Editing a nanobody against eukaryotic translation initiation factor 5

The target was eukaryotic translation initiation factor 5 from an unclassified Chryseobacterium.

Target sequence, possibly a single domain: MSHSYLKKSQNTYDSGDVLRSNNMFNSSIHCYYYTCMQAMNHVFHIKENLTDSQIRDLSKTSESHNNAINRLVKIIGLSSRNALTVDLMKLKEKRQLADYREFLLDDDDSIESKGLCDNVMVQLNKIL

Starting nanobody, numbered sequentially rather than by an antibody scheme: QVQLQESGGGLVQAGGSLRLSCAASGRTISDYDMGWFRQAPGKEREFVATIRAYTGYRYYTDSVKGRFTISRDNAKNTVYLQMNSLKPDDTAVYYCAAIKAAFGGIERAEAYDYWGQGTQVTVSS

Modelled complex:
């Protein structure tokens, strides 16, 4: 139970990698982004002692993803212009294209998204 | 702290096999993501294989897929790299690496906190 958000994040990342290996690039990008969202939920759980209910409540606004990113930045004590924030915003934009636009994204888009996700994960590792 | 000691390296002919071992001490590795990296002369250290602590999912670099297998034995506090169908291009110093189970980025050397001193693998034609 104490590791549920972390394990979900890891499972989502691994799912993205399987999808990318099978040329399902839009879906892989979706997974790399939500890997980060689930990882942030783990950070909120462990660093702010939020309950599962409180974490669910964070996702109920139209700006919930931006609010989550801003919350993470405040927990870490970094400026909004740091590499972590930039990578998260780039990945968010890529996921919006993958989910909501009519385009099929390609292998280069998926590899870039994996790299952005990995950058974020390496930074989050440092706060555990 | 975790201390890592590689063994099992050596000279082998192309097409042969080796099994590397990484014995851990100081902490049990059941909560650690474990990986193998290698460095050939004049090249940067590169990812070879890694295994997640919790999910057990295994990652391999493309050039070793189907030939190498990473595994762990938590009872022996040891991680293995079984290397089959070895090629001269596999010649390198092989390093074991560990990090207490992390969010991710485990295909990257920079993610890992603990490193062994390496074991030489030389594959001759």
């Amino acid at each position: 139970m104490s590791h549920s958000y972390l394990k979900k994040s890891q499972n989502t990342y691994d799912s993205g990698d399987v999808l990318r290996s099978n040329n399902m690039f839009n879906s892989s990008i979706h997974c790399y982004y939500y890997t980060c969202m689930q990882a942030m939920n783990h950070v909120f759980h462990i660093k702010e002692n939020l309950t599962d209910s409180q974490i669910r409540d964070l996702s109920k606004t139209s700006e919930s993803h931006n609010n989550a990113i801003n919350r993470l930045v405040k927990i870490i004590g970094l400026s909004s212009r740091n590499a972590l924030t930039v990578d998260l915003m780039k990945l968010k934009e890529k996921r919006q294209l993958a989910d909501y636009r009519e385009f099929l994204l390609d292998d280069d888009d998926s590899i870039e998204s994996k790299g952005l996700c990995d950058n974020v994960m390496v930074q989050l590792n440092k706060i555990l | 702290q975790v201390q890592l000691q590689e063994s099992g390296g050596g000279l082998v002919q192309a097409g042969g096999s080796l099994r590397l071992s990484c014995a851990a001490s100081g902490r049990t590795i059941s909560d650690y993501d474990m990986g193998w990296f290698r460095q050939a002369p004049g090249k940067e250290r590169e990812f070879v294989a890694t295994i997640r602590a919790y999910t057990g999912y295994r990652y391999y670099t493309d050039s070793v897929k189907g030939r190498f297998t990473i595994s762990r034995d938590n009872a022996k506090n040891t991680v293995y790299l079984q290397m089959n169908s070895l090629k001269p291009d596999d010649t390198a110093v092989y390093y074991c690496a560990a990090i207490k189970a992390a969010f991710g980025g485990i295909e990257r050397a920079e993610a890992y906190d603990y490193w062994g001193q390496g074991t030489q693998v030389t594959v001759s034609s």

All structures and binding changes here came from a model's prediction of each variant's interface, and none was measured.

The first mutant, A53->S in CDR2, gave a predicted gain and became the working design. Neither side chain made a lasting contact with the target. Elsewhere, binder I99 came to rest against target N125, and binder E107 lost its hydrogen bond to target Y13. These shifts did not clearly explain the gain.

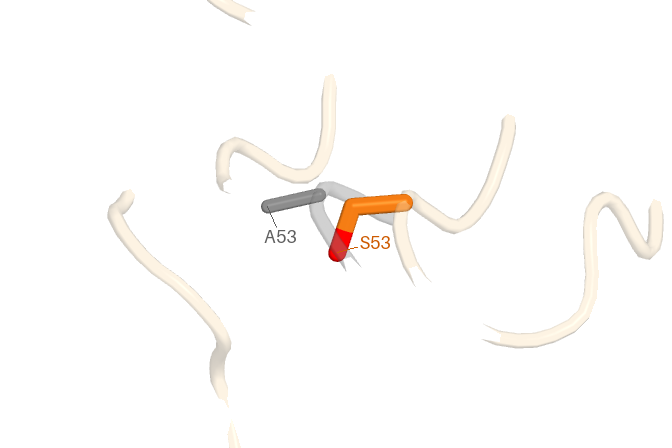
A53->S, with the old side chain gray and the new one orange; target residues, blue in close-ups, are too distant to appear here. These views use one predicted model apiece and draw its polar contacts as dashes; the description keeps to bonds found in a majority of the models.

K100->D/F103->P/G104->K, in CDR3, underperformed badly in silico. The model could not place this mutant reliably. In the working design, K100 had no stable partner, but F103 sat in a largely hydrophobic pocket formed by target L6, A39, H42, M121, L124, N125 and L128, and the backbones of F103 and G104 hydrogen-bonded to target N125. Removing the ring with nothing to replace it was a plausible cause, though the edits were not separated.

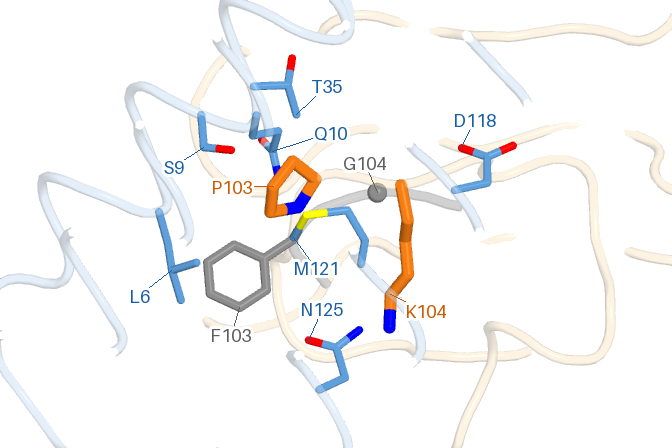
F103->P and G104->K among target L6, Q10, D118, M121 and N125.

A102->F/F103->P/G104->K was predicted to bind more weakly than the working design. Binder A102 had offered only a backbone hydrogen bond to target Q10, whereas F102 took over much of the pocket, meeting target L6, M121, L124, N125 and L128. P103 lay against target L6, S9 and Q10. K104 only grazed target Y13 and D118, and the backbone bonds from positions 103 and 104 to target N125 were gone. The relocated ring apparently did not make up for what was lost.

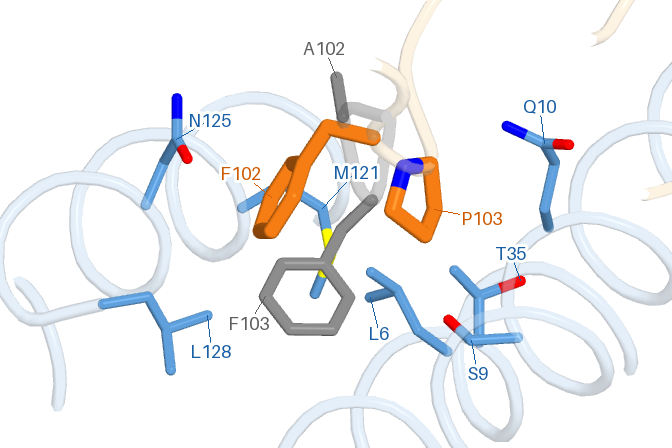
A102->F and F103->P with target L6, S9, Q10, M121, N125 and L128.

G104->K alone produced a large predicted loss. The glycine's backbone had bonded to target N125, and with lysine there no dependable complex emerged. With F103 in the pocket, the loop probably needed glycine's small size or backbone freedom at the next position.

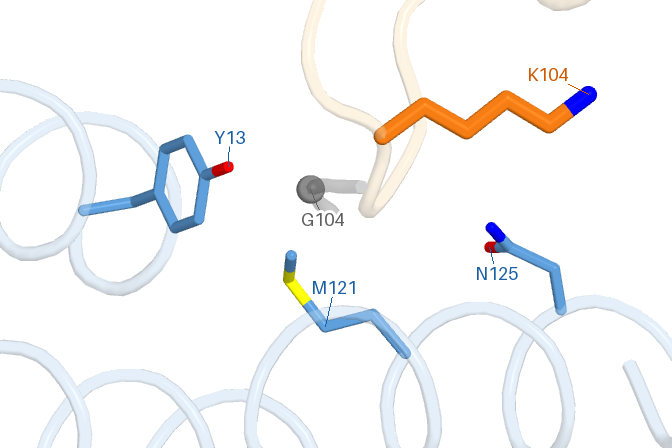
G104->K beside target Y13, M121 and N125.

A102->F on its own underperformed in silico. The residue kept its backbone bond to target Q10 and added contact with target M121 and N125, but binder G104 lost its bond to N125. With F103 still present, the extra ring seemed confined to the pocket's rim, where it may have disturbed the loop.

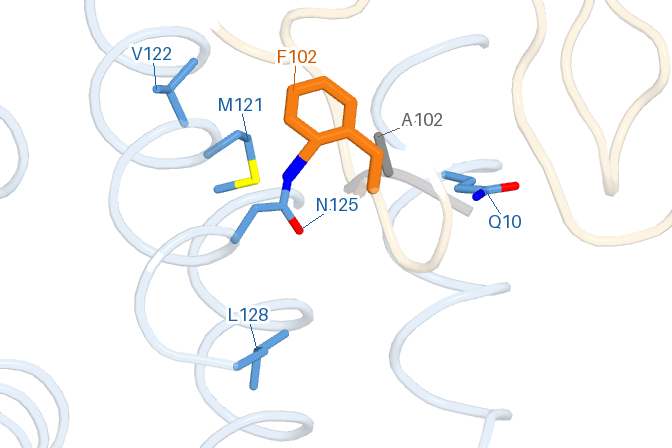
A102->F near target Q10, M121, V122, N125 and L128.

Y57->L/F103->L/G105->A brought a predicted loss. In CDR2, L57 kept the tyrosine's contact with target D14 but not with V18. L103 stayed in the pocket without reaching target H42, while A105 retained the backbone bond to target D118 and added contact with it. Binder G104 again lost its bond to target N125. Leucine may have covered these surfaces less fully than the aromatic rings had.

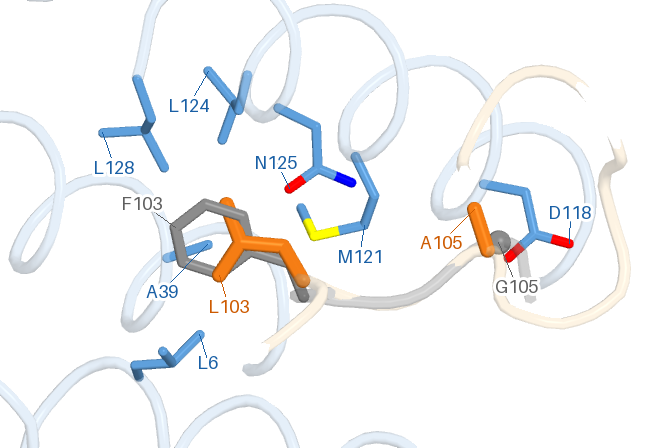
F103->L and G105->A with target L6, A39, D118, M121 and L124.

R52->H/G104->Y/G105->R was predicted to bind far more weakly. No convincing bound arrangement was found. Binder R52 in CDR2 had formed a salt bridge with target D14, which a shorter, mostly neutral histidine would struggle to keep. The glycines had made backbone bonds to target N125 and D118, and bulky replacements could have displaced that stretch of loop.

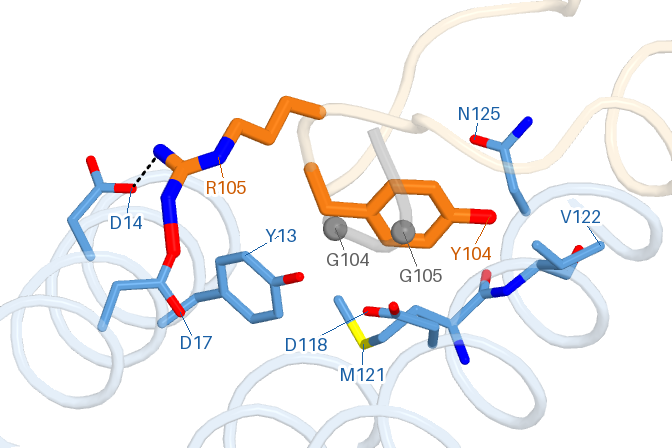
G104->Y and G105->R near target Y13, D17, D118, M121 and N125.

Y54->R/A102->F/F103->P outperformed the working design in silico, and all three edits were carried forward. In CDR2, Y54 had simply leaned on target K7. R54 kept that contact and hydrogen-bonded to the K7 backbone and to target Q10 and N11. F102 replaced F103 against target L6, M121, L124, N125 and L128, while P103 settled on target L6, S9, Q10 and M121. Proline plausibly vacated the pocket and stiffened the loop beside it. The same pair had lost earlier alongside Y54 and K104, so its value appeared to depend on the surrounding residues.

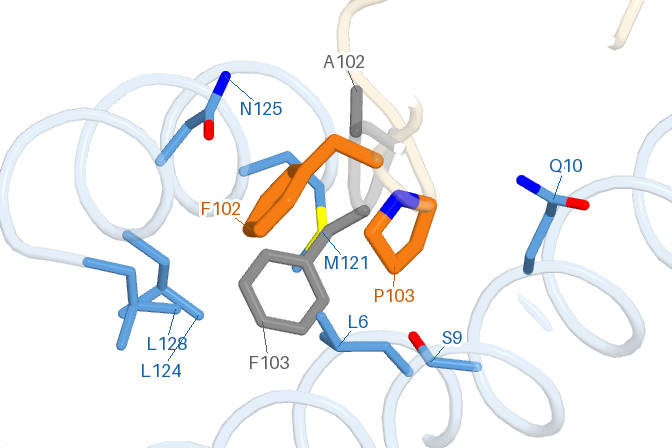
A102->F and F103->P against target L6, S9, Q10, M121, L124 and L128.

Against this new working design, Y57->M/Y59->L/P103->V registered a predicted loss. Binder Y57 had covered target D14, D17 and V18 and bonded to D17, but methionine reached only D14. Y59, also in CDR2, had lain along target Y13, D14 and D17 and bonded to D14, whereas leucine merely brushed D17 and K114. V103 kept the proline's contacts and added target Y13. That pointed to the tyrosines, whose hydroxyls suited the acidic patch, as the likelier source of the loss.

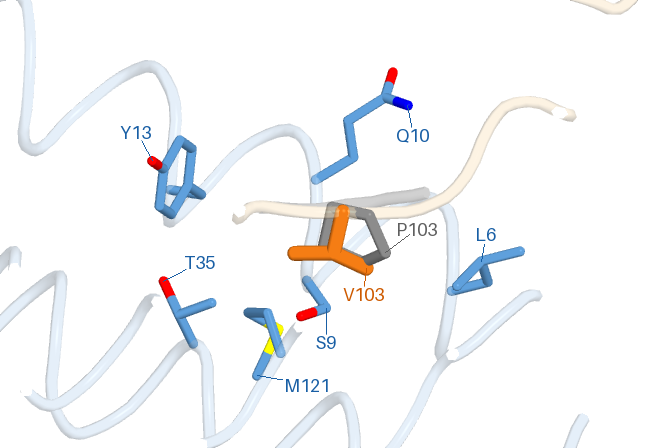
P103->V with target L6, S9, Q10, Y13, T35 and M121.

A large predicted loss followed R52->Q/G104->Y/E110->V. The mutant's position on the target was too uncertain to interpret. Binder G104 had only skimmed target Y13, D118 and M121, and E110 in CDR3 had hardly reached target V122. Glutamine removed the charge behind the salt bridge to target D14, and tyrosine may have crowded the loop, but neither effect was isolated.

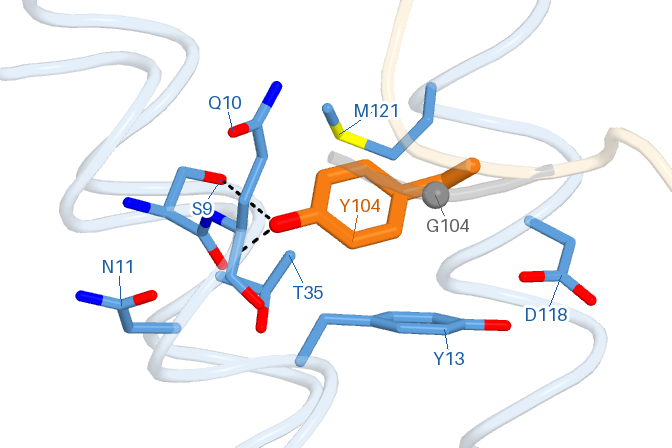
G104->Y amid target S9, Q10, Y13, D118 and M121.

R52->Y/T55->I/Y59->F, all in CDR2, heavily underperformed in silico. It yielded no trustworthy complex. Binder T55 had been only lightly engaged with target Q10, N11 and D14. The other edits removed the charge of R52 and the hydroxyl of Y59, both directed at target D14. A more hydrophobic loop was probably a poor match for that carboxylate.

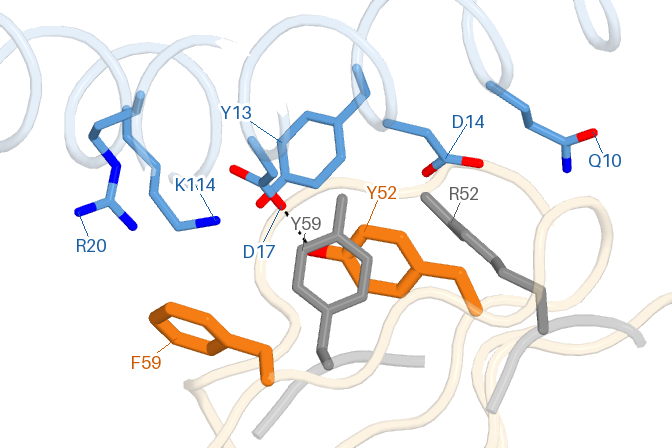
R52->Y and Y59->F near target Q10, Y13, D14 and D17.

R54->Y/K100->D/G104->K was predicted to bind more tightly and became the working design. The restored Y54 gave up arginine's bond to target N11 but spread across target H3, L6, K7 and Q10, bonding to H3 and, through its backbone, to Q10. Where K100 had been unengaged, D100 hydrogen-bonded to target N125. K104 lay along target D118, M121 and V122, a fuller contact than glycine's. In CDR1, D31 and D33 gained bonds to target H3 and Q10 respectively, although binder Y57 let go of target D17 and V18.

Earlier mutants helped to interpret this. The sequence differed from the A102->F/F103->P/G104->K mutant only by D100, so that aspartate turned a predicted loss into a gain, perhaps by restoring a hydrogen bond to target N125. It differed from the K100->D/F103->P/G104->K mutant only by F102, so the ring was needed too. K104 had been part of a gain only with both present.

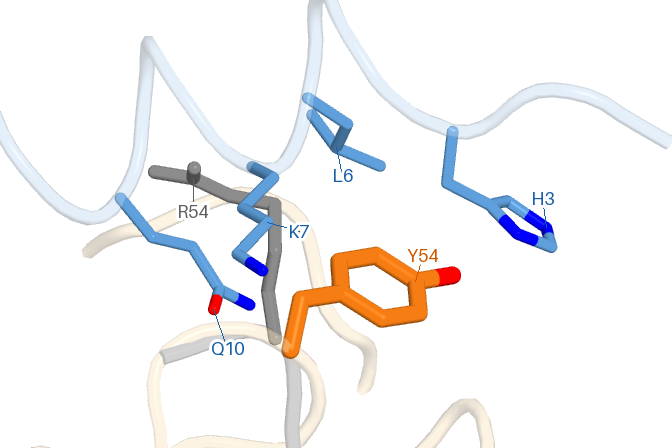
R54->Y with target H3, L6, K7 and Q10, the old binder laid onto the new pose.

F102->V caused a large predicted loss. The phenylalanine had reached target L6, A39, H42, V43, M121, L124, N125 and L128, while valine touched only M121 and N125. Hydrophobic character alone was evidently insufficient, and the short, branched side chain seemed unable to reach into the pocket.

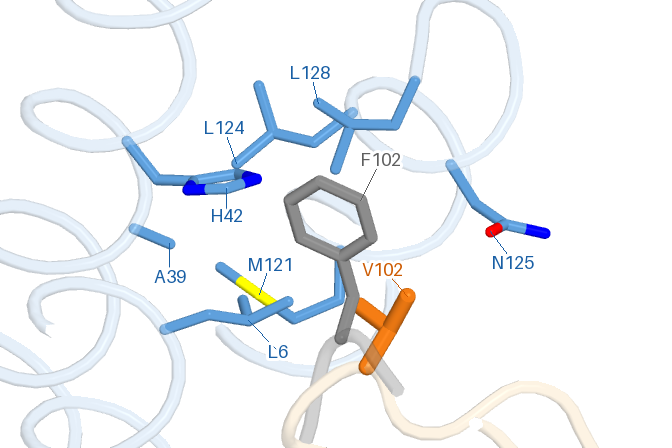
F102->V with target L6, A39, H42, M121, L124, N125 and L128.

With D100->E, the nanobody was predicted to bind much more weakly. Glutamate lost the hydrogen bond to target N125 and found no other stable partner. The bonds from binder D31 to target H3, and from binder D33 and S53 to target Q10, also disappeared. Since the charge was unchanged, the position appeared to depend on aspartate's length and geometry.

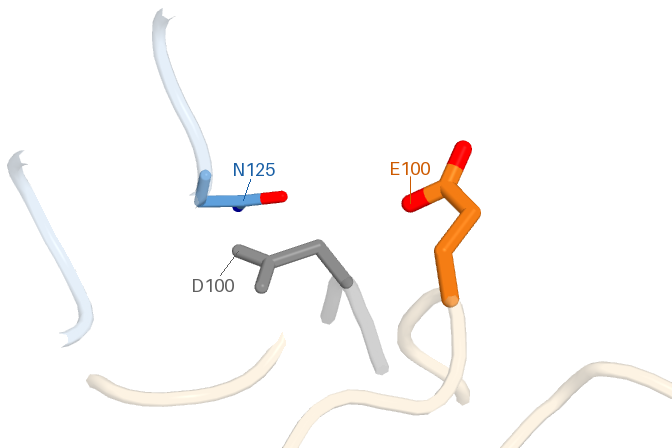
D100->E beside target N125.

T55->Y/F102->R/P103->M underperformed by a wide margin in silico. The model settled on no credible placement. In the working design, T55 rested against target K7, Q10 and N11, F102 filled the pocket, and P103 met target S9, Q10, Y13 and M121. Burying a charged arginine in the pocket was likely costly, and the larger residues at 55 and 103 may have added to the damage.

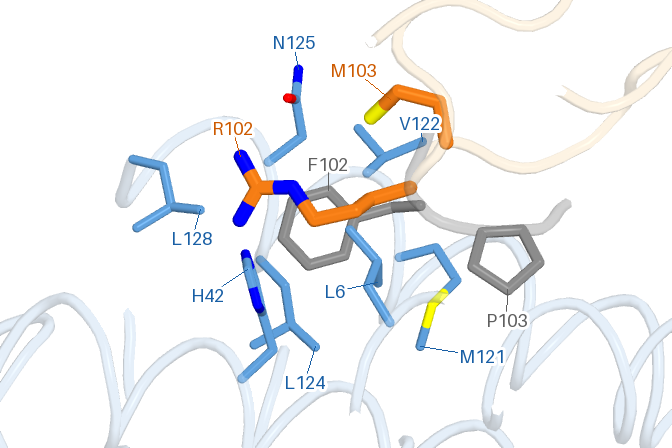
F102->R and P103->M with target L6, H42, M121 and N125, the mutant laid onto the earlier design's pose.

P103->W led to a steep predicted loss. Proline had fitted against target S9, Q10, Y13 and M121, and the tryptophan mutant could not be positioned with any certainty. Phenylalanine had been accepted at 103 when it occupied the pocket itself. With F102 there, a large ring probably lacked room, and proline's backbone constraint was also gone.

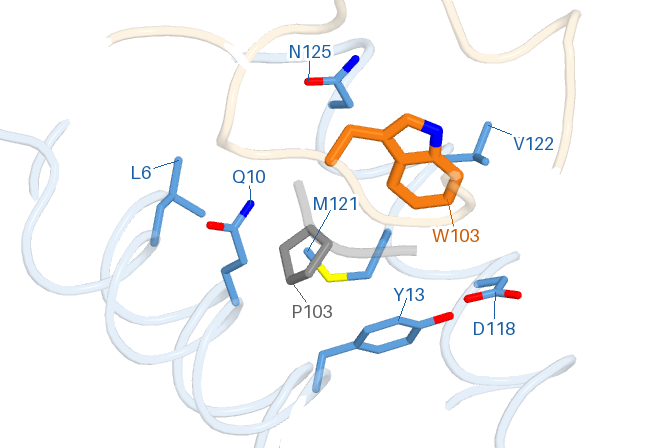
P103->W among target L6, Q10, Y13, D118 and M121.

D33->E/Y54->T/Y59->F was predicted to bind far more weakly. There was no reliable complex from which to read new contacts. The edits lengthened the CDR1 side chain that bonded to target Q10, removed the ring lying over target H3, L6 and K7, and deleted the hydroxyl suited to bonding with target D14 and D17. Any of these could have contributed.

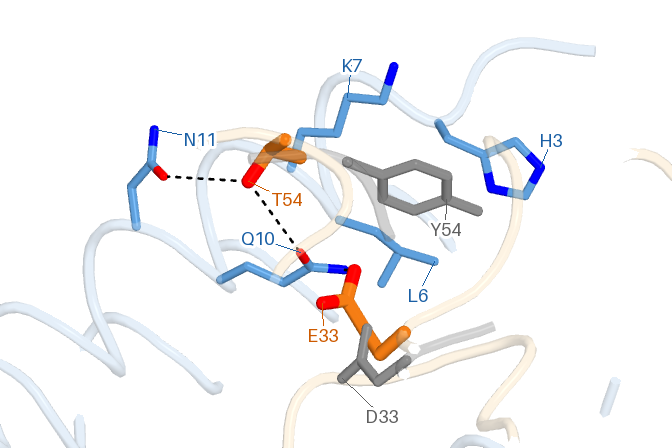
D33->E and Y54->T near target H3, L6, K7, Q10 and N11.

Y54->L/Y57->K/G105->R gave a large predicted loss. L54 kept the tyrosine's neighbours but not its hydrogen bond to target H3, and K57 lost the contact with target D14. R105 formed a salt bridge with target D118, but gave up glycine's backbone bonds to target Y13 and D118 and brought its positive charge close to target K114. Binder D31 also lost its bond to target H3. The new salt bridge apparently could not offset these costs.

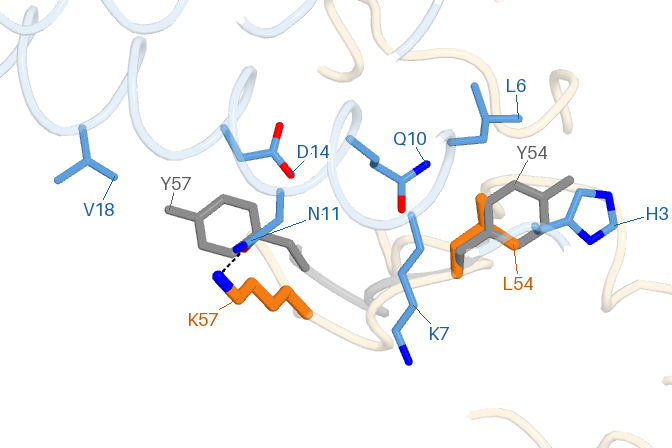
Y54->L and Y57->K with target H3, L6, K7, Q10, D14 and V18.

The best design overall was the one produced by R54->Y/K100->D/G104->K. Its net changes were A53->S/K100->D/A102->F/F103->P/G104->K. It far outperformed the starting nanobody in silico, and its interface was predicted with confidence.

Final sequence: QVQLQESGGGLVQAGGSLRLSCAASGRTISDYDMGWFRQAPGKEREFVATIRSYTGYRYYTDSVKGRFTISRDNAKNTVYLQMNSLKPDDTAVYYCAAIDAFPKGIERAEAYDYWGQGTQVTVSS

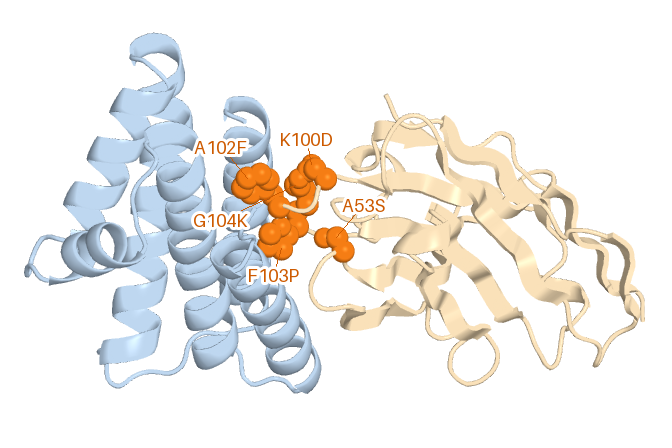
The whole final complex, with the target pale blue, the binder pale orange and side chains that differ from the start as orange spheres.

Against this target, the predictions favored a single CDR3 phenylalanine in the pocket lined by target L6, A39, H42, V43, M121, L124 and L128. It did best at binder position 102, with proline at 103 and an aspartate at 100 bonding to target N125. Lysine at 104 was accommodated only in that setting, and glycine at 105 supplied backbone bonds to target Y13 and D118.

Outside CDR3, the favored design met target D14 and D17 with the charge of binder R52 and the tyrosines at 57 and 59. It covered target H3, L6 and K7 with Y54, bonded D31 to H3, and surrounded target Q10 with hydrogen bonds, including those from D33, S53 and T55. These preferences were less certain because they rested mostly on modelled contacts and combined edits. The predictions disfavored a small or charged residue in the pocket, aromatic rings at both 102 and 103, glutamate at 100, and combinations that stripped target D14 of its charged or hydrogen-bonding partners.